Client: The target is the cell shape determination protein CcmA from Silvanigrellales: MPFSLLGSQTFFQGKVILKGEARLAGHIEGTIISEDVLIIEESALIKGEIHGIVVEVSGVFEGNLHAAELLRLTPTARVEGDIAAYKLVVEEGAKLLGKLSSLDPPRHLKDDITLTVVS

The starting nanobody, numbered sequentially like the target, is: QWQLVESGGGLVQAGGSLRLSCTASGFDIEDYIWGWYRQTAGNEREWVAFIGRRGSTIYADSVKGRFTISRDNAKNTVYLQMNSLKPEDTAVYYCAARDVYGLLARDGRRYWGQGTPVTVSS

A model of the two together, with the target as the first chain:
Amino acid sequence: MPFSLLGSQTFFQGKVILKGEARLAGHIEGTIISEDVLIIEESALIKGEIHGIVVEVSGVFEGNLHAAELLRLTPTARVEGDIAAYKLVVEEGAKLLGKLSSLDPPRHLKDDITLTVVS
Amino acid sequence: QWQLVESGGGLVQAGGSLRLSCTASGFDIEDYIWGWYRQTAGNEREWVAFIGRRGSTIYADSVKGRFTISRDNAKNTVYLQMNSLKPEDTAVYYCAARDVYGLLARDGRRYWGQGTPVTVSS
């Protein structure tokens, strides 16, 4: 069952593109682009930018975070900076300091499609 | 040609269980991120659970420990197993698929099923 893991004793500086699900536990400075589910573990320290779809944060993040579908902050999350999410869930105990905006396109945009039964 | 068909909803007593199914035709479910959402009258749809392309799952706090999202690639079906149901779980449940590659190119779409109603009586 493949997934990407960056362990707690790792430091990385640069741009990371994650095509599958990933768990990040180390220290990253730079830009993270996630194309799947991204989990920021309790031991993680991330500085810079995160661009993801479904993001769960349990560790420390400083910078800009964009979650196209969902950002969940668990009780241990410590987030500082600018956050944009379509749906934000903040669990009791999480700390968020900074600007929050809704990543919510106008109702007439075609980012949602209902499939119908074809008879 | 492409269809998402939800099923498995119905009326159930509090404490009971239901298994919702979302069967896709015309495309392979393993290429998408899948979610279940629910909606009560007068409210916007509420996220319930996600499953990534490689099987990672995330749940809304209100259902964690009671609901399980899963998939069966051979049947091209995504499931939501709902246990220990409560009256507040009453809603129309929707499955949705999201093409992650289109999102990076700003063309990503969410594809919705028609919804399946769930009623949990006390």
């Amino acid at each position: 069952m493949p997934f990407s893991l960056l362990g707690s004793q790792t430091f990385f500086q640069g741009k990371v593109i994650l095509k599958g699900e990933a768990r990040l536990a180390g220290h990253i400075e730079g830009t993270i682009i996630s194309e799947d589910v991204l989990i920021i573990e309790e031991s993680a320290l991330i500085k810079g930018e995160i661009h993801g779809i479904v993001v769960e944060v349990s560790g420390v993040f400083e910078g800009n975070l964009h979650a196209a579908e969902l950002l969940r902050l668990t009780p241990t999350a410590r987030v500082e900076g600018d956050i944009a999410a379509y749906k934000l869930v903040v669990e009791e105990g999480a700390k968020l300091l900074g600007k929050l905006s809704s990543l919510d396109p106008p109702r007439h945009l075609k980012d949602d499609i209902t499939l119908t039964v074809v008879s | 040609q492409w269809q998402l068909v939800e099923s498995g909803g119905g009326l159930v007593q509090a404490g009971g269980s239901l298994r919702l199914s979302c069967t896709a035709s015309g495309f392979d479910i393993e290429d998408y991120i899948w979610g279940w959402y629910r909606q009560t009258a007068g409210n916007e749809r509420e996220w319930v659970a996600f499953i990534g392309r490689r099987g990672s799952t995330i749940y809304a706090d209100s259902v964690k420990g009671r609901f399980t999202i899963s998939r069966d690639n051979a049947k091209n079906t995504v499931y939501l197993q709902m246990n220990s149901l409560k009256p507040e779980d009453t809603a129309v449940y929707y499955c949705a698929a999201r093409d992650v590659y289109g999102l990076l190119a700003r063309d990503g779409r969410r594809y919705w099923g028609q919804g399946t109603p769930v009623t949990v009586s006390s």

Consultant: All structures and outcomes here are computed predictions, and none has been confirmed by experiment.

Client: The first step is I58L, in the binder's CDR2. What happens?

Consultant: The variant is expected to be a weaker binder. I58 rests against target V37, whereas leucine leaves the nanobody without a reliable placement. Both are equally large and hydrophobic, so branching probably matters. The starting design remains the reference, the best so far.

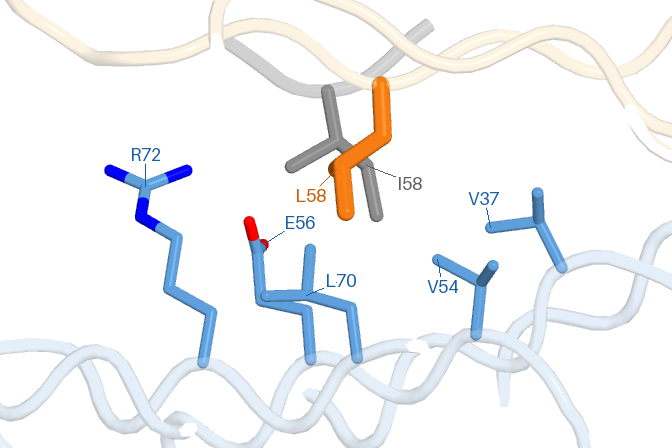
I58L near target V37, V54 and E56, with the old side chain gray, the new one orange and target residues blue. Only one of the repeated predictions is pictured each time, with dashes for its possible hydrogen bonds; the text goes by what most predictions agree on, which may be fewer bonds.

Client: What about S56T with Y59D, also in CDR2?

Consultant: The modelled interface improves, and both mutations enter the reference. Threonine keeps serine's hydrogen bonds to target E21 and packs against I39 in place of V37. Position 59 loses a backbone hydrogen bond to target R72, while binder I58 gains contact with target V54 and E56. Either mutation could be responsible.

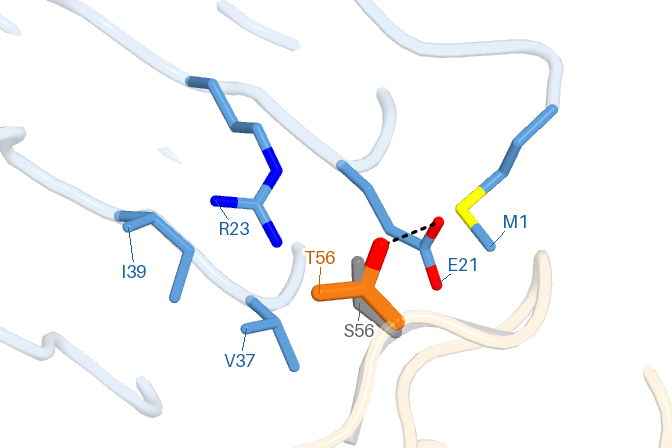
S56T beside target E21, V37 and I39.

Client: And G52I in the same loop?

Consultant: It is predicted to be very harmful. Binder G52 lies just within reach of target E21, D36 and V37, and with isoleucine no convincing complex forms. A side chain there probably crowds the loop away from the target.

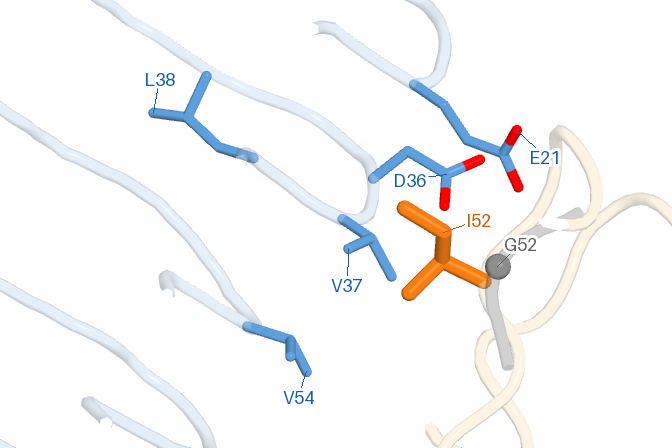
G52I overlaid on the reference pose, near target E21, D36 and V37.

Client: How do L103P, A105T and R106G in CDR3 fare?

Consultant: Together they are predicted to be helpful, and all three are carried forward. Position 103 trades target E35 and I53 for target I33 and H51, while staying against target G52. Positions 105 and 106 make no lasting contact before or after. Proline may settle the loop, but its contribution is not isolated.

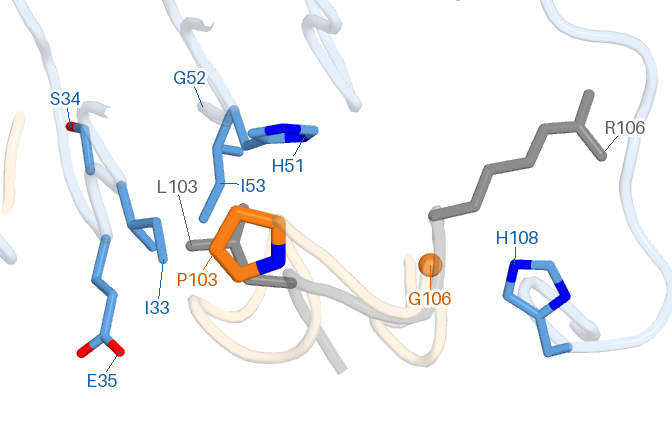
L103P and R106G, with target I33, E35, H51, G52 and I53.

Client: Next come I58T, V100P and D107E.

Consultant: The modelled interface deteriorates sharply, leaving no dependable pose. In the reference, I58 meets target V54 and E56, and CDR3's V100 meets target E35 and I53, while D107 has no stable partner. Disturbing those two hydrophobic side chains is a plausible cause.

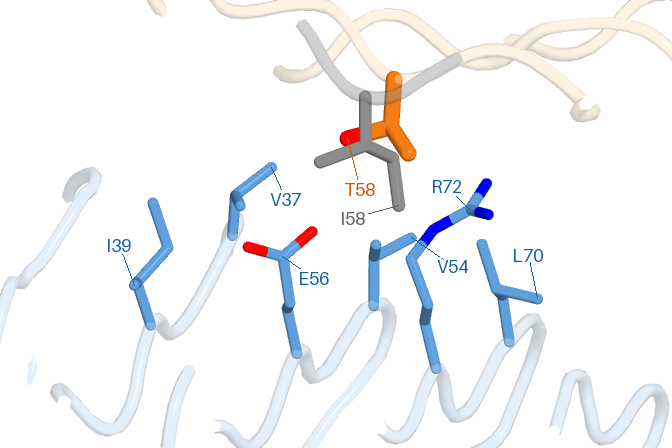
I58T among target V37, V54, E56 and L70.

Client: What if T56S and D59Y restore the original residues, alongside D107G?

Consultant: That is expected to give a weaker binder. Serine keeps the bonds to target E21, and position 107 still has no steady contact. Y59 loses the backbone bond that D59 now makes to target R72. That bond went the opposite way in the second step, so it is an uncertain explanation.

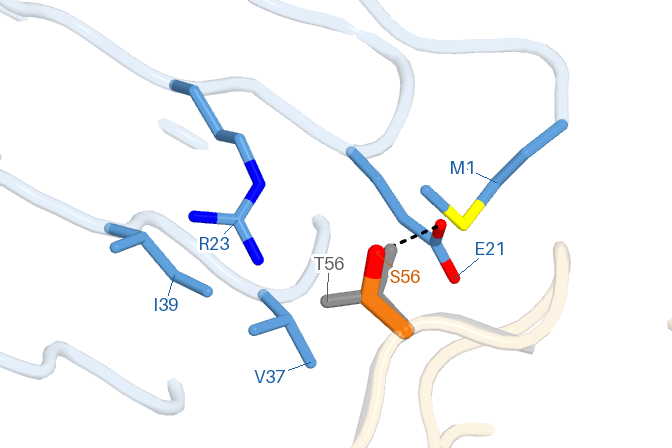
T56S beside target E21, V37 and I39.

Client: What does W34M in CDR1 do?

Consultant: It is expected to make a stronger binder, and it joins the reference. Neither residue has a steady contact with the target, so the contacts do not explain the gain. This position usually faces the nanobody's core, which suggests an indirect effect.

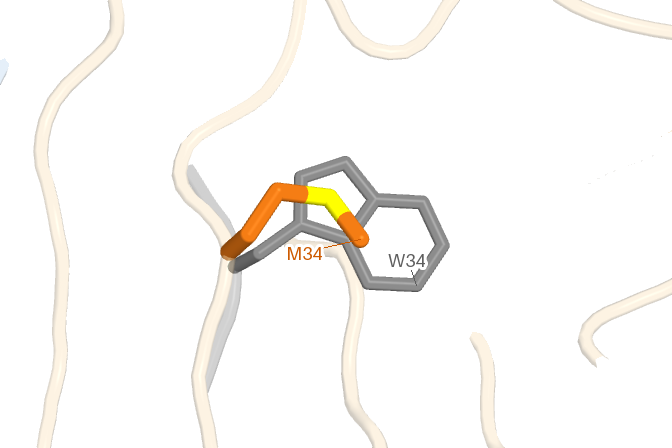
W34M, with no target residue close enough to draw.

Client: How about I33Y in CDR1 with G52H?

Consultant: The pair is predicted to be very harmful. Binder I33 fits against target D36, I53 and V54, and the variant cannot be placed with confidence. Both mutations put rings where space seems limited, so either may be to blame.

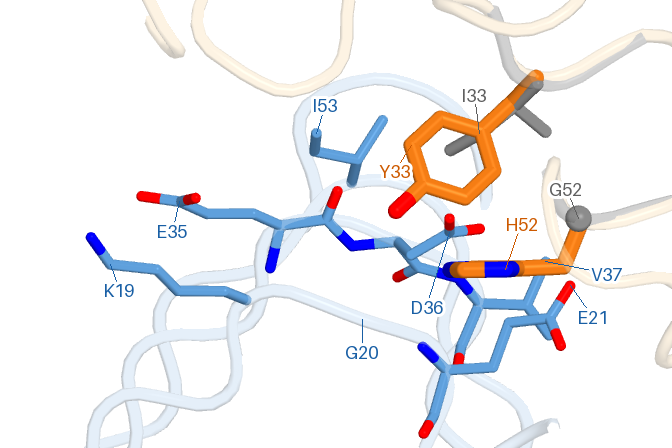
I33Y and G52H overlaid on the reference pose, near target E21, D36, V37 and I53.

Client: And G52Y with G102A and R109G in CDR3?

Consultant: A much weaker binder is expected, with no settled pose. In the reference, G102 only grazes target A68, and R109 has no consistent partner. Crowding at binder position 52 would match G52I, although the other mutations may contribute.

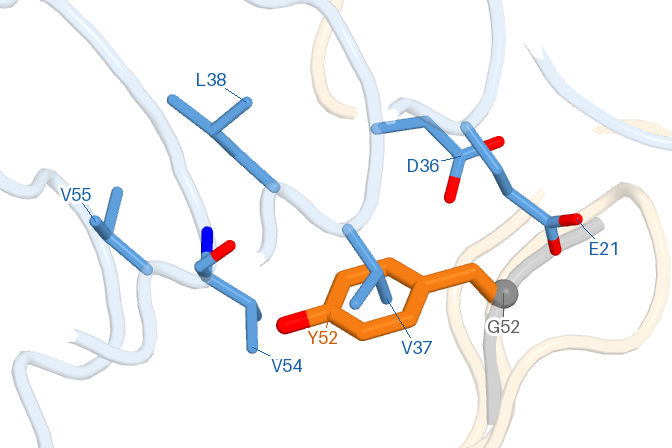
G52Y overlaid on the reference pose, near target E21, D36 and V37.

Client: The next step combines E30S, I33V and D59Y.

Consultant: The modelled interface deteriorates. The shorter valine keeps target D36 but loses I53 and V54, and binder R98 and V100 also lose target I53. Y59 gives up the backbone bond to target R72, while position 30 has no steady contact either way. Isoleucine's extra carbon may help hold a hydrophobic cluster together.

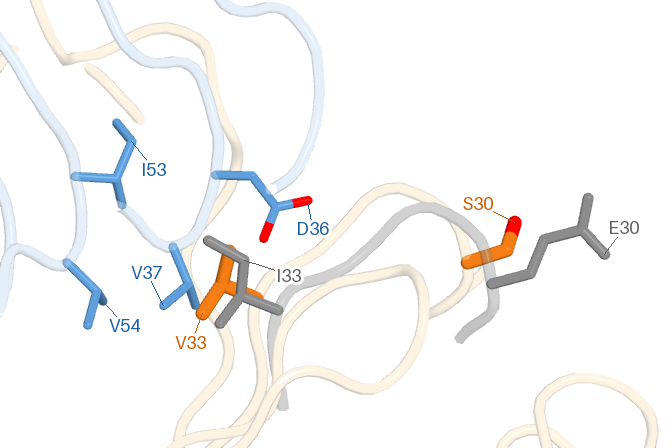
I33V and E30S, with target D36, I53 and V54.

Client: What about R53Y in CDR2 with R98L in CDR3?

Consultant: They are predicted to be very harmful, and the pose shifts. R53 forms a salt bridge with target D36, and R98 forms one with target E69. The replacements still touch those residues but cannot pair with their charges. Hydrogen bonds to target K19 and E21 also go, as does position 98's contact with target I53. This acidic surface appears to favor arginines.

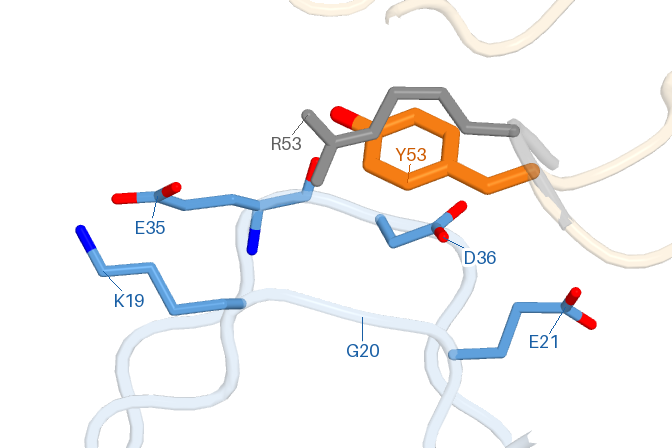
R53Y near target K19, E21, E35 and D36.

Client: And I51A in CDR2 with R110E in CDR3?

Consultant: The modelled interface deteriorates badly, and no trustworthy pose remains. R110 forms a salt bridge with target E69, bonds to the backbone of A68 and leans on Y86. Glutamate would probably repel E69. I51 only brushes target V37, though shrinking it could unsettle CDR2.

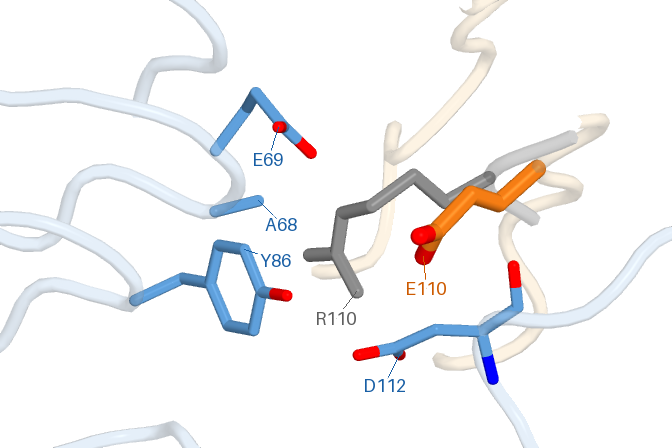
R110E overlaid on the reference pose, near target A68, E69 and Y86.

Client: What follows from I33F, T56S and P103L?

Consultant: This variant is expected to be a far weaker binder, and its placement is uncertain. In the reference, T56 bonds to target E21 and P103 touches target G52. Serine and leucine both allowed a defined complex earlier, so suspicion falls on phenylalanine crowding target D36, I53 and V54.

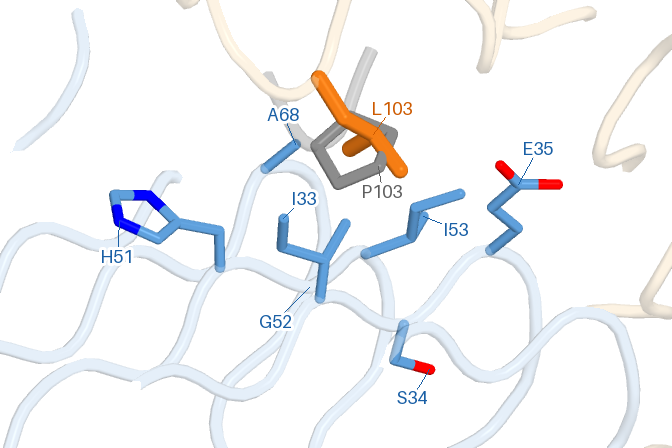
P103L near target I33, H51, G52 and I53.

Client: How does G52P with T56L do?

Consultant: It is predicted to be highly harmful, with no credible pose. Leucine lacks the hydroxyl that T56 offers target E21, and proline restricts the backbone where glycine approaches target D36 and V37. Either could disrupt the CDR2 hydrogen bonds.

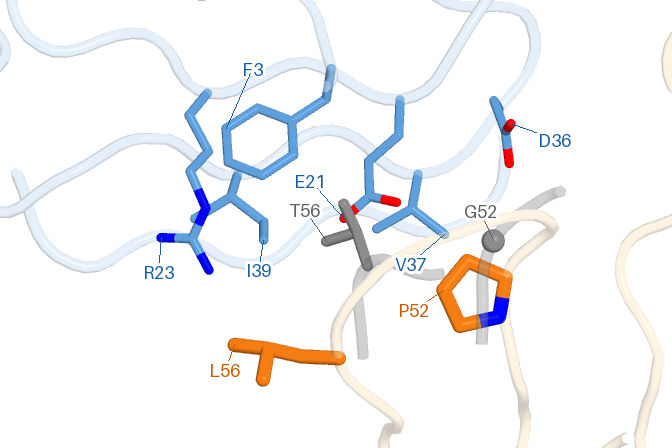
T56L and G52P, with target E21, D36, V37 and I39.

Client: And I33L with T56I?

Consultant: The modelled interface deteriorates greatly. Leucine retains target D36, I53 and V54. I56 keeps its packing and backbone bond and adds target F3, but loses the side-chain hydrogen bond to target E21. Even a new salt bridge from binder D61 to target R72 does not compensate. The missing hydroxyl is a likely cause, though leucine's shape may also matter.

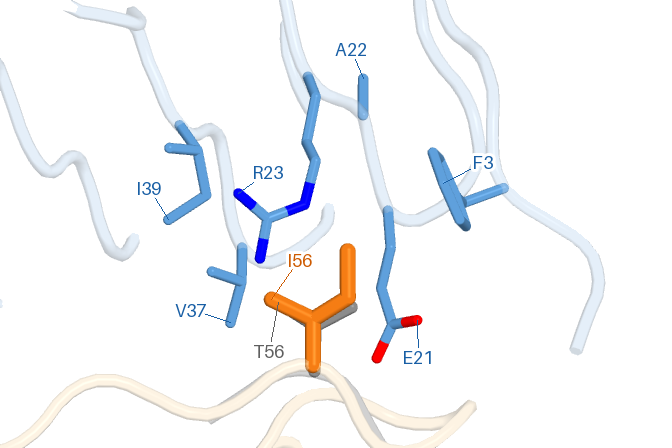
T56I among target F3, E21, V37 and I39.

Client: What about I33V, I58L and D59Y together?

Consultant: A much weaker binder is expected. V33 again loses target I53 and V54, L58 exchanges target V54 for I39, and Y59 loses the backbone bond to target R72. Two side chains thus leave V54 at once, which may explain the size of the drop.

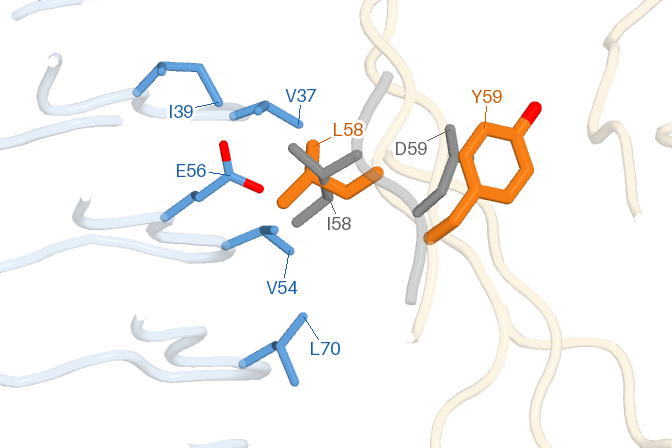
I58L and D59Y, with target I39, V54 and E56.

Client: Then I33H with D59W?

Consultant: These are predicted to be very harmful, and the nanobody finds no reliable position. Histidine brings a polar ring to the hydrophobic target residues I53 and V54. Tryptophan adds bulk where D59's backbone bonds to target R72. Their effects cannot be separated.

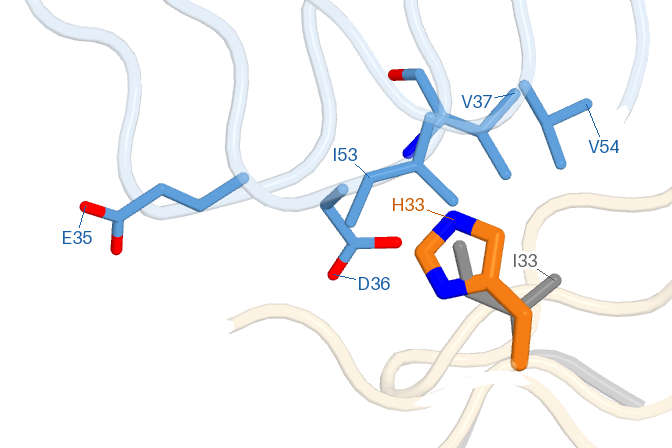
I33H near target D36, I53 and V54.

Client: And T56K with R110Y?

Consultant: The modelled interface deteriorates severely, with no well-defined complex. Lysine could in principle pair with target E21, but may be too long for threonine's place beside target V37 and I39. Tyrosine cannot replace R110's salt bridge to target E69.

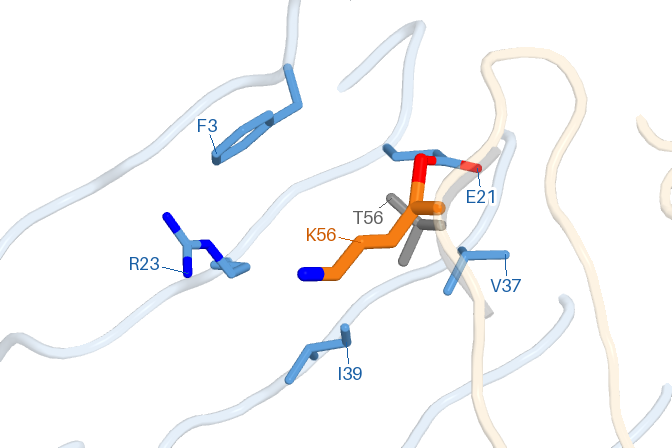
T56K beside target E21, R23, V37 and I39.

Client: Which design comes out best overall?

Consultant: The reference carrying W34M, S56T, Y59D, L103P, A105T and R106G. Its interface is confidently modelled, and it is expected to be a much stronger binder than the start. Its sequence is: QWQLVESGGGLVQAGGSLRLSCTASGFDIEDYIMGWYRQTAGNEREWVAFIGRRGTTIDADSVKGRFTISRDNAKNTVYLQMNSLKPEDTAVYYCAARDVYGPLTGDGRRYWGQGTPVTVSS

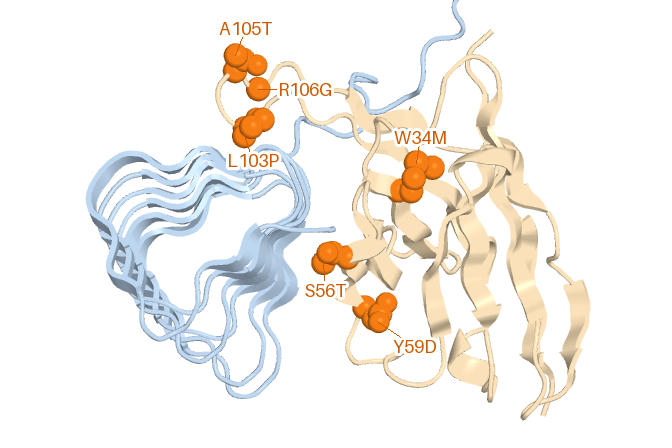
The final complex, with the target pale blue, the binder pale orange and side chains that differ from the start as orange spheres.

Client: So what does this target want from a binder?

Consultant: The predictions favor positive charges facing its acidic residues: binder R53 at target D36, and R98 and R110 at target E69. They also favor a close-fitting CDR2, with glycine at 52, backbone bonds from 53 through 56 to target E21, and a small hydroxyl side chain, preferably threonine, at 56.

Isoleucines at binder 33 and 58 suit the patch around target I53 and V54. Binder W47 and F50 cover target L70 and its neighbors, though neither is varied here. Methionine is favored at 34, while D59 and P103 are supported only as parts of combinations.

The predictions argue against bulk at 52, rings or a shorter side chain at 33, reshaping 58, losing the hydroxyl at 56 and removing the salt-bridging arginines. Of these warnings, only those for 52 and 58 rest on single mutations; the others are inferred from mutations made together.